Client: What stands out about this site?

Consultant: A tryptophan, offering a broad ring and a hydrogen-bond donor, on a helix of the target, a SnoaL-like domain-containing protein from Boletus. All structures and verdicts here are computed, and none has been tested by experiment.

Client: Here is the target, possibly one domain of the protein: MQDPKKDITNIIHTLCTTRDAKELETTVEKYFVADAKFSHPMCKANSRNEILGLFQWYRLASPETQINIRSVMYDNDLNVLVVEVEEKLNVWFNPLPSKAGRMVVRLQLRKMHGAFYIVAEEDLAHPMDQIGFLASPLVPLTALCLRLGCLLSNLGACVFRNVGLNSGLRGGTVNYAGLVEAAGLGRVIGDKGNGSALKE

And the starting 84-residue minibinder: MSRDTKEVILDLLEYMAGGDEEALKIAREIIERLDDDPELFFFGLFLFLFRMSKSGKGNPAYASFAPPALAAFLFKRARRRRRR

Computed backbone of the complex, before any changes:
């Protein structure tokens, strides 16, 4: 890979959409180092051979995948490519409808012998996009779960502040951390575990 | 499934099989069964992936895909029985 920012678009497009089994293997062999790492929400690989197997499965499972590369960002100092893609899987044996989703592909490069090679790939996707790739009717449920996560986190923070406030407002000003520390100190635990931060 | 898509799948399976004649036989059976009997297709895919994971030129990643293929086979078989 001579110019990572210019060349990566064709490499990713080939890996995701090629209809030629030899071209797939040739592309993986040409651009990945032998001990390249691969990390995806669904799988991991620890060598170029395993990476080839994952792409072979991907091409086998979804031969009519549509991909659109939305942006390419290259950091010369770190030798990192960050590629935003939009992908629609068409897994032929999946009865559930799918929709196009976003994926961020992070590629760590290494320059060797005047060319750049991929030493690590990390694919990142939001849970809503991950579900949408395979089972789009479940996306609203996923969104609900994420919304509930926010509400539970806010409730937890509220409970934590109220516990701290109650410990500071109780007449004995008892807090369990202070009580444990003062197992030999008695009423010294009466110091306030409160603070102005306990309110809101 | 389109005929062009079937040709892509067959080409890839045959390429993955390399010189393994039993794997090639399974790959050709898979394609023949694709439109006629999806249940047997998934079982064939399971057998192909399992064989290729055990072959001397096997890719360990193939073993990770055999359980999903077997699950798809069992699911299709269960649905066929319910429809009967």
């Amino acid at each position: 890979m001579q110019d990572p920012k210019k060349d990566i678009t064709n490499i990713i497009h080939t890996l995701c959409t090629t209809r030629d089994a030899k071209e797939l293997e040739t592309t993986v062999e040409k651009y990945f180092v032998a001990d390249a790492k691969f990390s995806h929400p669904m799988c991991k690989a620890n060598s170029r051979n395993e990476i080839l197997g994952l792409f072979q499965w991907y091409r086998l499972a979804s031969p009519e995948t549509q991909i659109n590369i939305r942006s390419v960002m290259y950091d010369n100092d770190l030798n990192v490519l960050v590629v935003e893609v939009e992908e629609k899987l068409n897994v032929w044996f999946n009865p559930l409808p799918s929709k196009a989703g976003r994926m961020v592909v992070r590629l760590q490069l290494r320059k060797m012998h005047g060319a750049f090679y991929i030493v690590a790939e990390e694919d990142l996707a939001h849970p809503m996009d991950q579900i949408g790739f395979l089972a789009s009717p479940l996306v609203p449920l996923t969104a609900l779960c994420l919304r509930l996560g926010c509400l539970l986190s806010n409730l937890g923070a509220c409970v934590f502040r109220n516990v701290g406030l109650n410990s500071g407002l109780r007449g004995g000003t008892v807090n369990y951390a202070g009580l444990v520390e003062a197992a030999g100190l008695g009423r010294v635990i009466g110091d306030k575990g409160n603070g102005s931060a306990l309110k809101e | 499934m389109s005929r062009d898509t079937k040709e892509v799948i067959l080409d890839l399976l045959e390429y993955m099989a390399g010189g393994d004649e039993e794997a090639l036989k399974i790959a050709r059976e898979i394609i023949e069964r694709l439109d006629d009997d999806p249940e047997l297709f998934f079982f064939g895919l399971f057998l192909f992936l399992f064989r290729m994971s055990k072959s001397g030129k096997g890719n360990p990643a193939y073993a990770s895909f055999a359980p999903p293929a077997l699950a798809a086979f069992l699911f299709k078989r269960a649905r066929r029985r319910r429809r009967r």

Each step mutates the parent, the best design so far. What does M1Y do?

Consultant: It makes binding less likely, by the model. The binder has no reliable placement with either methionine or tyrosine in its opening loop, so contacts cannot explain the drop.

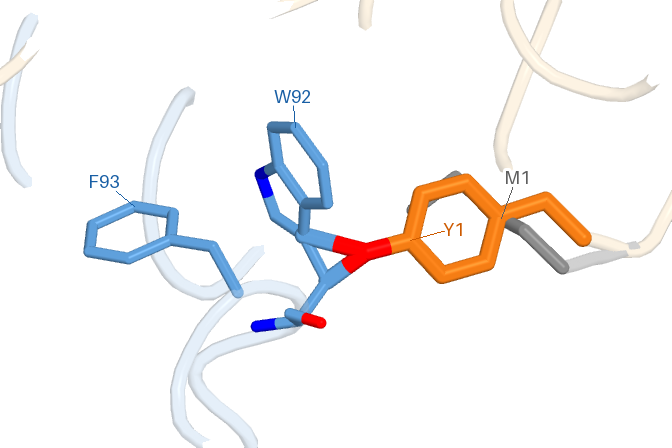
M1Y near target Trp92 and Phe93, with the old side chain gray, the new one orange and target residues blue. Each close-up shows one of several predicted models, with close polar atoms joined by dashes; the description keeps to bonds found in a majority of the models.

Client: And I9V, in the binder's first helix?

Consultant: The predicted chance of binding is about the same. Valine is one carbon shorter than isoleucine, and the placement remains uncertain with both. The starting design stays the parent.

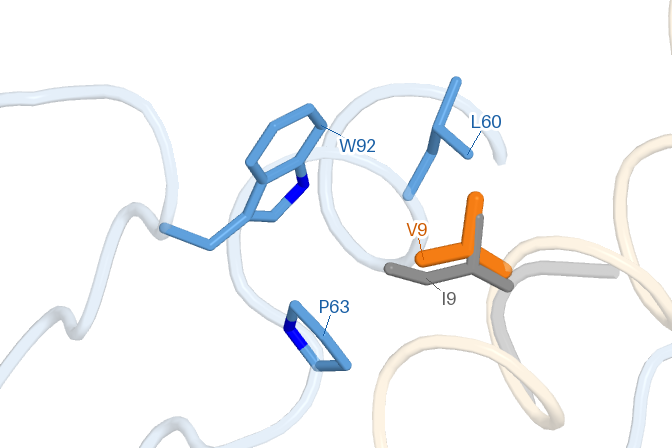
I9V with target Leu60, Pro63 and Trp92.

Client: What about P68Q, in the fourth helix?

Consultant: The design is far more likely to bind, by the model, and becomes the parent. A well-defined complex appears, with binder Gln68 both hydrogen-bonding to target Trp57 and lying against it. Glutamine's amide suits a tryptophan, and removing proline may also steady the helix.

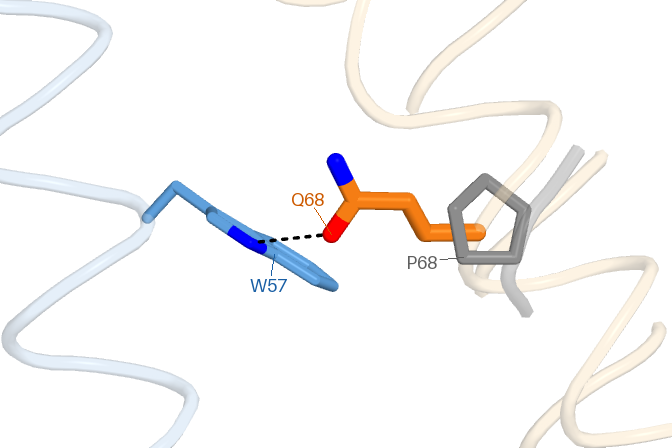
P68Q with target Trp57.

Client: How do L45T, Q68A and R79A fare together?

Consultant: Predicted binding becomes far less likely. Binder Ala68 loses both of glutamine's interactions with target Trp57. In the third helix, binder Thr45 keeps leucine's contact with that ring but drops target Leu60, while binder Ala79 gives up a faint touch on target Pro95. Thinner cover around the tryptophan is a plausible cause, though no mutation is isolated.

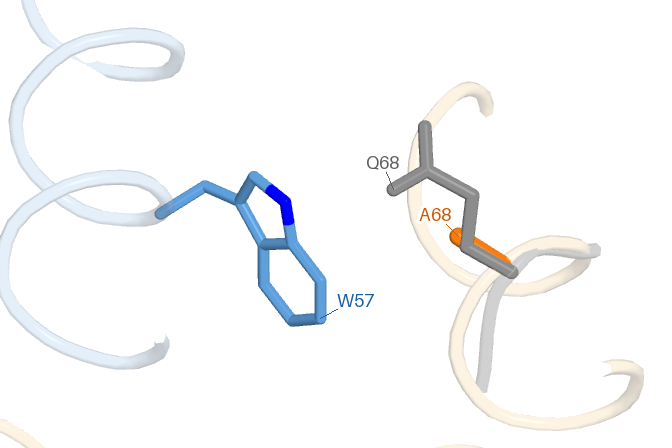
Q68A with target Trp57.

Client: What happens with Y62W, in the fourth helix?

Consultant: The model rates it less likely to bind. Binder Tyr62 rests against target Gln56 and hydrogen-bonds to it; tryptophan instead contacts target Gly53 and bonds to its backbone. The bond from binder Gln68 to target Trp57 also disappears, as does binder Phe42's contact with target Trp92. The larger ring seems to disturb its surroundings.

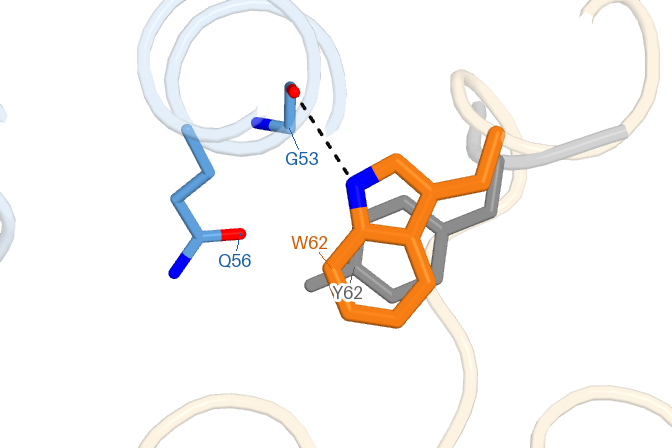
Y62W with target Gly53 and Gln56.

Client: And I9F with K76E and R79E?

Consultant: That combination is less likely to bind, by the model. Binder Ile9 touches target Leu60, Pro63 and Trp92, and phenylalanine loses the proline. The two fourth-helix mutations reverse charges, but neither glutamate makes a lasting target contact. Either ring shape or charge could be responsible.

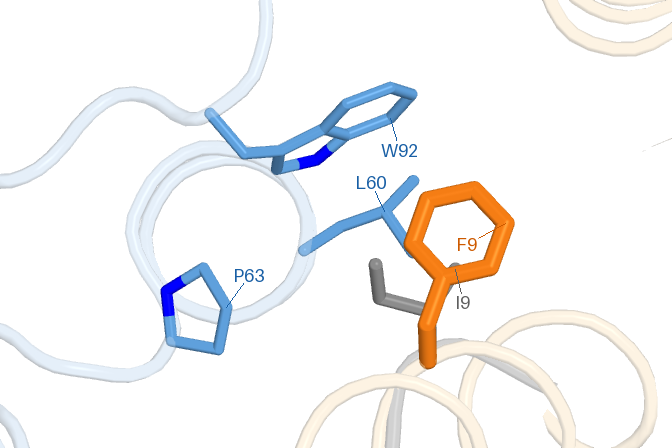
I9F with target Leu60, Pro63 and Trp92.

Client: What does V8M do in the first helix?

Consultant: It raises the predicted likelihood of binding and is carried forward. Binder Val8 reaches only target Arg19, whereas methionine also reaches target Arg59 and Pro63. A long, flexible, nonpolar chain can lie along the hydrocarbon stems of arginines, which probably helps. Binder Asp11 also no longer sits close to the like-charged target Asp20.

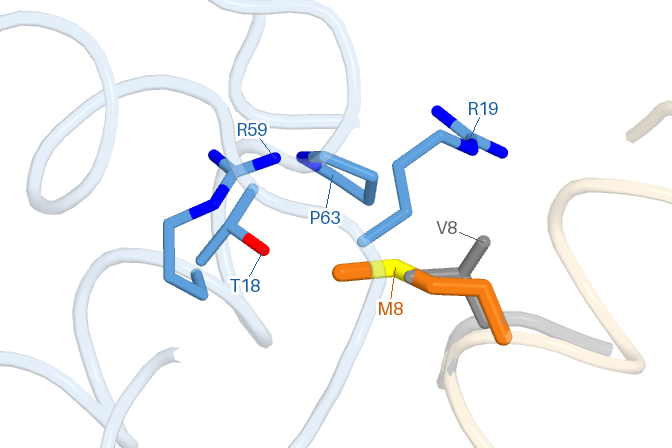
V8M with target Thr18, Arg19, Arg59 and Pro63.

Client: How does Y62W fare on this parent?

Consultant: Binding is again less likely in the prediction. Tyrosine already contacts target Gly53 here, and tryptophan trades the hydrogen bond to target Gln56 for one to that glycine's backbone. Binder Gln68 again loses its bond to target Trp57. The repetition suggests that tyrosine's size and hydroxyl suit this spot.

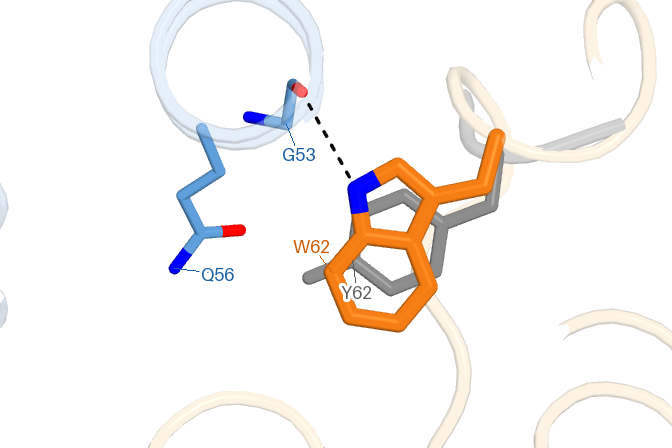
Y62W with target Gly53 and Gln56.

Client: What about Y15E, L45F and F75K together?

Consultant: By the model, they leave the design far less likely to bind, with no dependable placement. In the parent, binder Tyr15 on the first helix covers target Ala21, Lys22 and Glu25, hydrogen-bonding to the last; a glutamate there could be repelled. Binder Leu45 meets target Trp57, and binder Phe75 meets target Pro95. All three contact points change at once, so the blame cannot be divided.

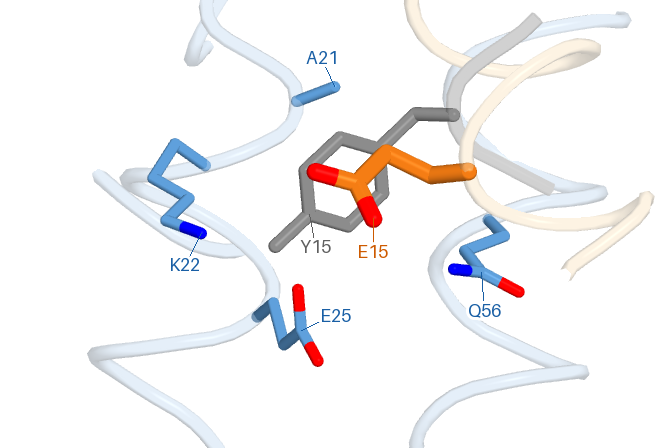
Y15E with target Ala21, Lys22, Glu25 and Gln56.

Client: And F41Y, in the third helix?

Consultant: The computed chance of binding falls. Either ring touches target Trp92, but binder Ile9 loses its contacts with that tryptophan and target Pro63. The added hydroxyl gains no hydrogen bond to the target and may unsettle a nonpolar cluster.

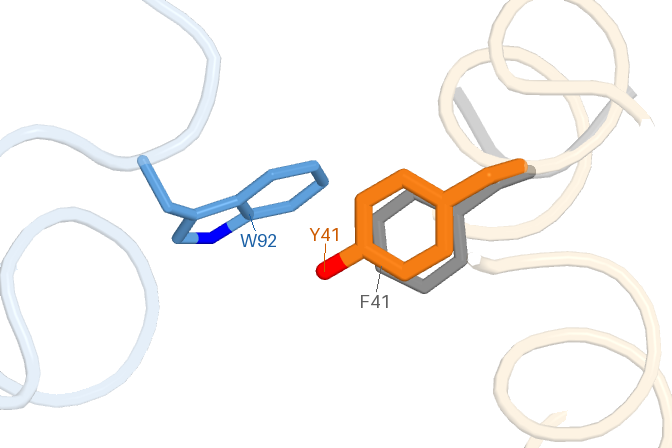
F41Y with target Trp92, the old binder laid onto the new pose.

Client: What comes of L13Y, in the first helix?

Consultant: The model finds binding much less likely. Tyrosine keeps leucine's contact with target Leu60, while binder Phe75 loses target Pro95. That hardly explains so large a drop; perhaps the bulky, polar-tipped ring fits poorly between the binder's helices.

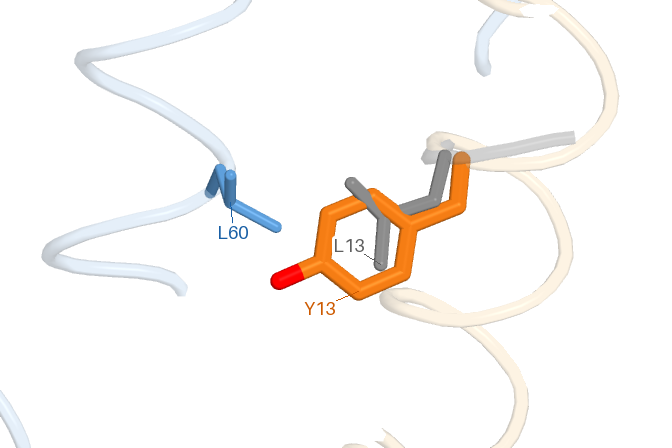
L13Y with target Leu60.

Client: And F42W, in the third helix?

Consultant: This design is far less likely to bind, by the model. Both rings touch target Trp92 and Phe93. Elsewhere, binder Met16 gains target Leu60 and binder Phe75 loses target Pro95. Crowding is possible, but the contacts give no clear reason.

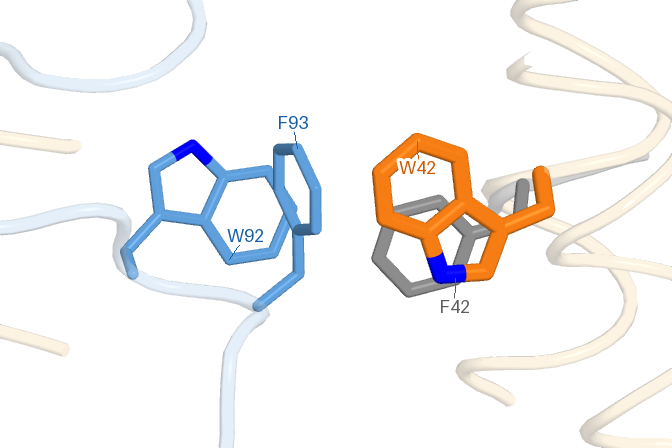
F42W with target Trp92 and Phe93.

Client: What does L45V do?

Consultant: It sharply lowers the predicted likelihood of binding. Valine still touches target Trp57, as leucine does, but binder Gln68 no longer packs against that ring. Shorter and branched near the backbone, valine may fill the space less well and is less suited to a helix.

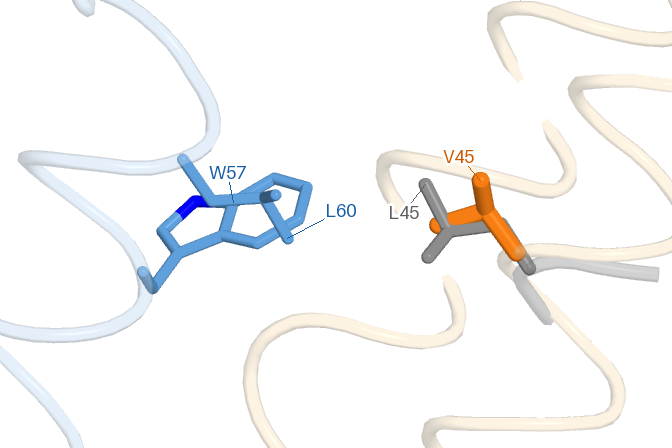
L45V with target Trp57 and Leu60.

Client: And L45F on its own?

Consultant: Binding is far less likely here too, by the model. Phenylalanine keeps target Trp57 and adds target Leu60, yet binder Leu49 loses Trp57, and binder Ile9 and Phe42 lose target Trp92. With both smaller and larger replacements faring poorly, the position appears to need leucine's particular shape.

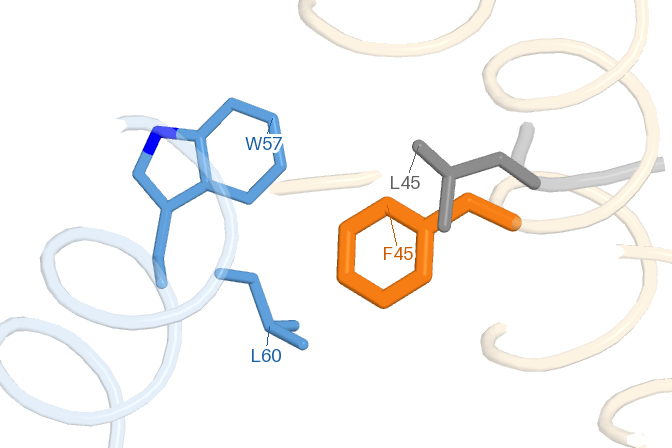
L45F with target Trp57 and Leu60.

Client: What about F65W, in the fourth helix?

Consultant: The predicted prospect of binding drops steeply. Tryptophan retains phenylalanine's contacts with target Leu54 and Trp57, but binder Leu49, Ile9 and Phe42 lose the same contacts as in the previous step. Extra bulk beside target Trp57 may push neighboring side chains off the surface.

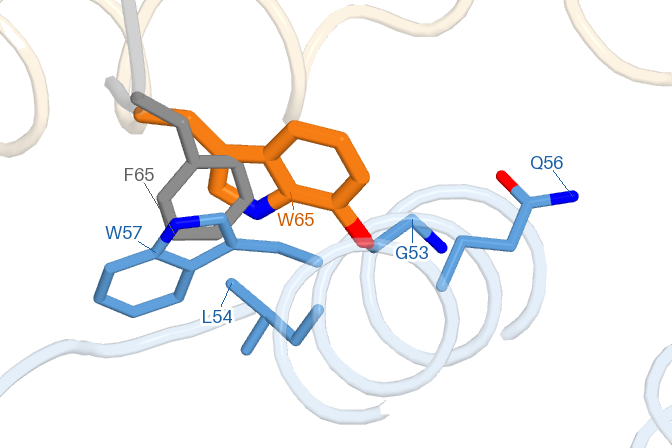
F65W with target Gly53, Leu54, Gln56 and Trp57.

Client: How do L12F, R33K and F75Y fare together?

Consultant: The design is more likely to bind, by the model, and becomes the parent. In the first helix, binder Phe12 keeps leucine's contacts with target Ala21, Gln56 and Arg59, gives up target Leu60, and adds target Arg19 and Asp20. Binder Tyr75 meets target Pro95 as phenylalanine does, and neither arginine nor lysine at binder position 33 holds a target contact. The ring's wider coverage may outweigh binder Asp11's return near target Asp20, but the credit belongs to the set.

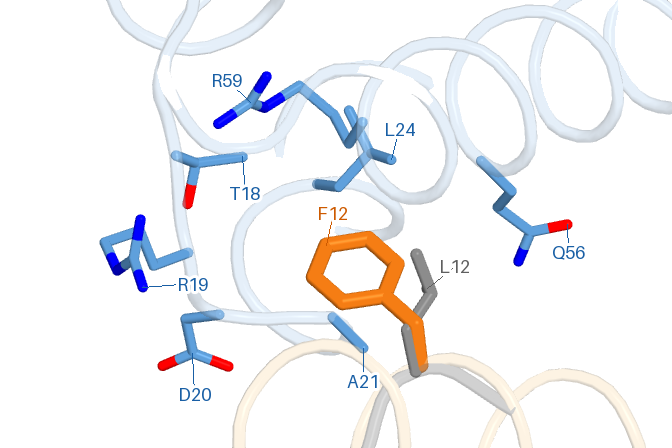
L12F with target Arg19, Asp20, Ala21, Gln56 and Arg59.

Client: And A27V, in the second helix?

Consultant: The model makes it less likely to bind. Neither side chain has a lasting target contact, and the few contacts gained elsewhere do not explain the decline. Valine may fit the binder's own fold less comfortably.

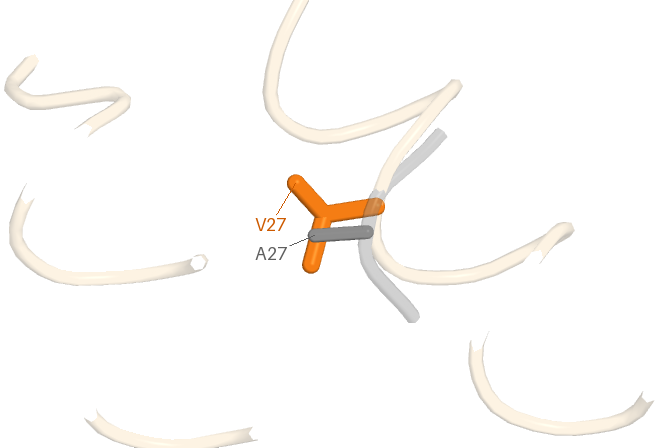
A27V, with no target residue close enough to be drawn.

Client: What about F12D, L13A and L34A?

Consultant: Binding becomes far less likely by the model, and the placement turns uncertain. They remove binder Phe12's broad coverage, binder Leu13's contact with target Leu60, and second-helix Leu34's contact with target Trp92. The new aspartate could also repel target Asp20. Lost nonpolar surface is a likely cause, though the mutations cannot be separated.

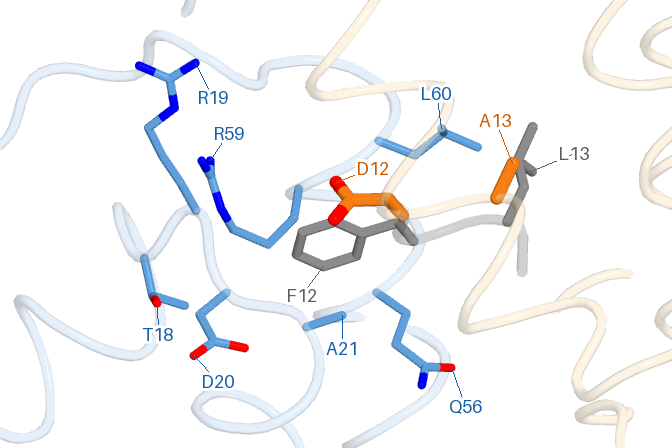
F12D and L13A with target Arg19, Asp20, Ala21, Gln56, Arg59 and Leu60.

Client: Which design comes out best overall?

Consultant: The one carrying P68Q, V8M, L12F, R33K and F75Y. It has a confidently modelled interface and is predicted to be far more likely to bind than the start.

Its sequence is: MSRDTKEMILDFLEYMAGGDEEALKIAREIIEKLDDDPELFFFGLFLFLFRMSKSGKGNPAYASFAPQALAAFLYKRARRRRRR

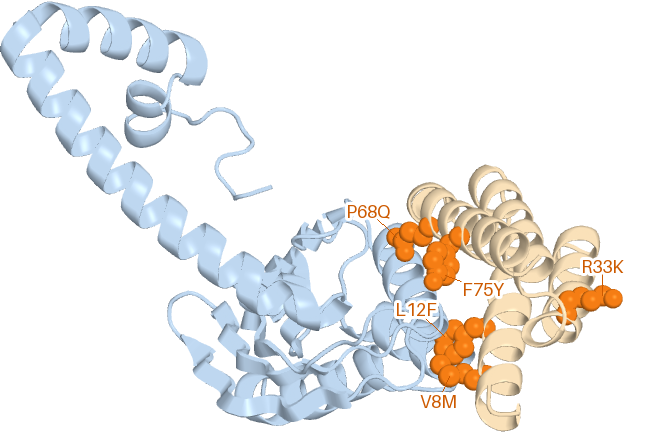
The final complex, target pale blue and binder pale orange, with side chains that differ from the start as orange spheres.

Client: So what does this target want from a binder?

Consultant: The predictions favor a close fit around two tryptophans. Target Trp57 takes a hydrogen bond from binder Gln68 and nonpolar packing from binder Leu45, Leu49 and Phe65. Target Trp92 takes binder Ile9, Leu34, Phe41 and Phe42, with binder Leu13 covering target Leu60 nearby.

On the more polar side, they favor binder Met8 reaching target Arg19 and Arg59, and tyrosines at binder positions 15 and 62 bonding to target Glu25 and Gln56. Binder Phe12 also appears suitable, though it is only judged alongside other mutations.

They argue against proline at binder position 68, resizing position 45, tryptophan at 42, 62 or 65, and tyrosine at 13 or 41. Extra bulk looks useful where it reaches more target surface and leaves the packing around both tryptophans intact.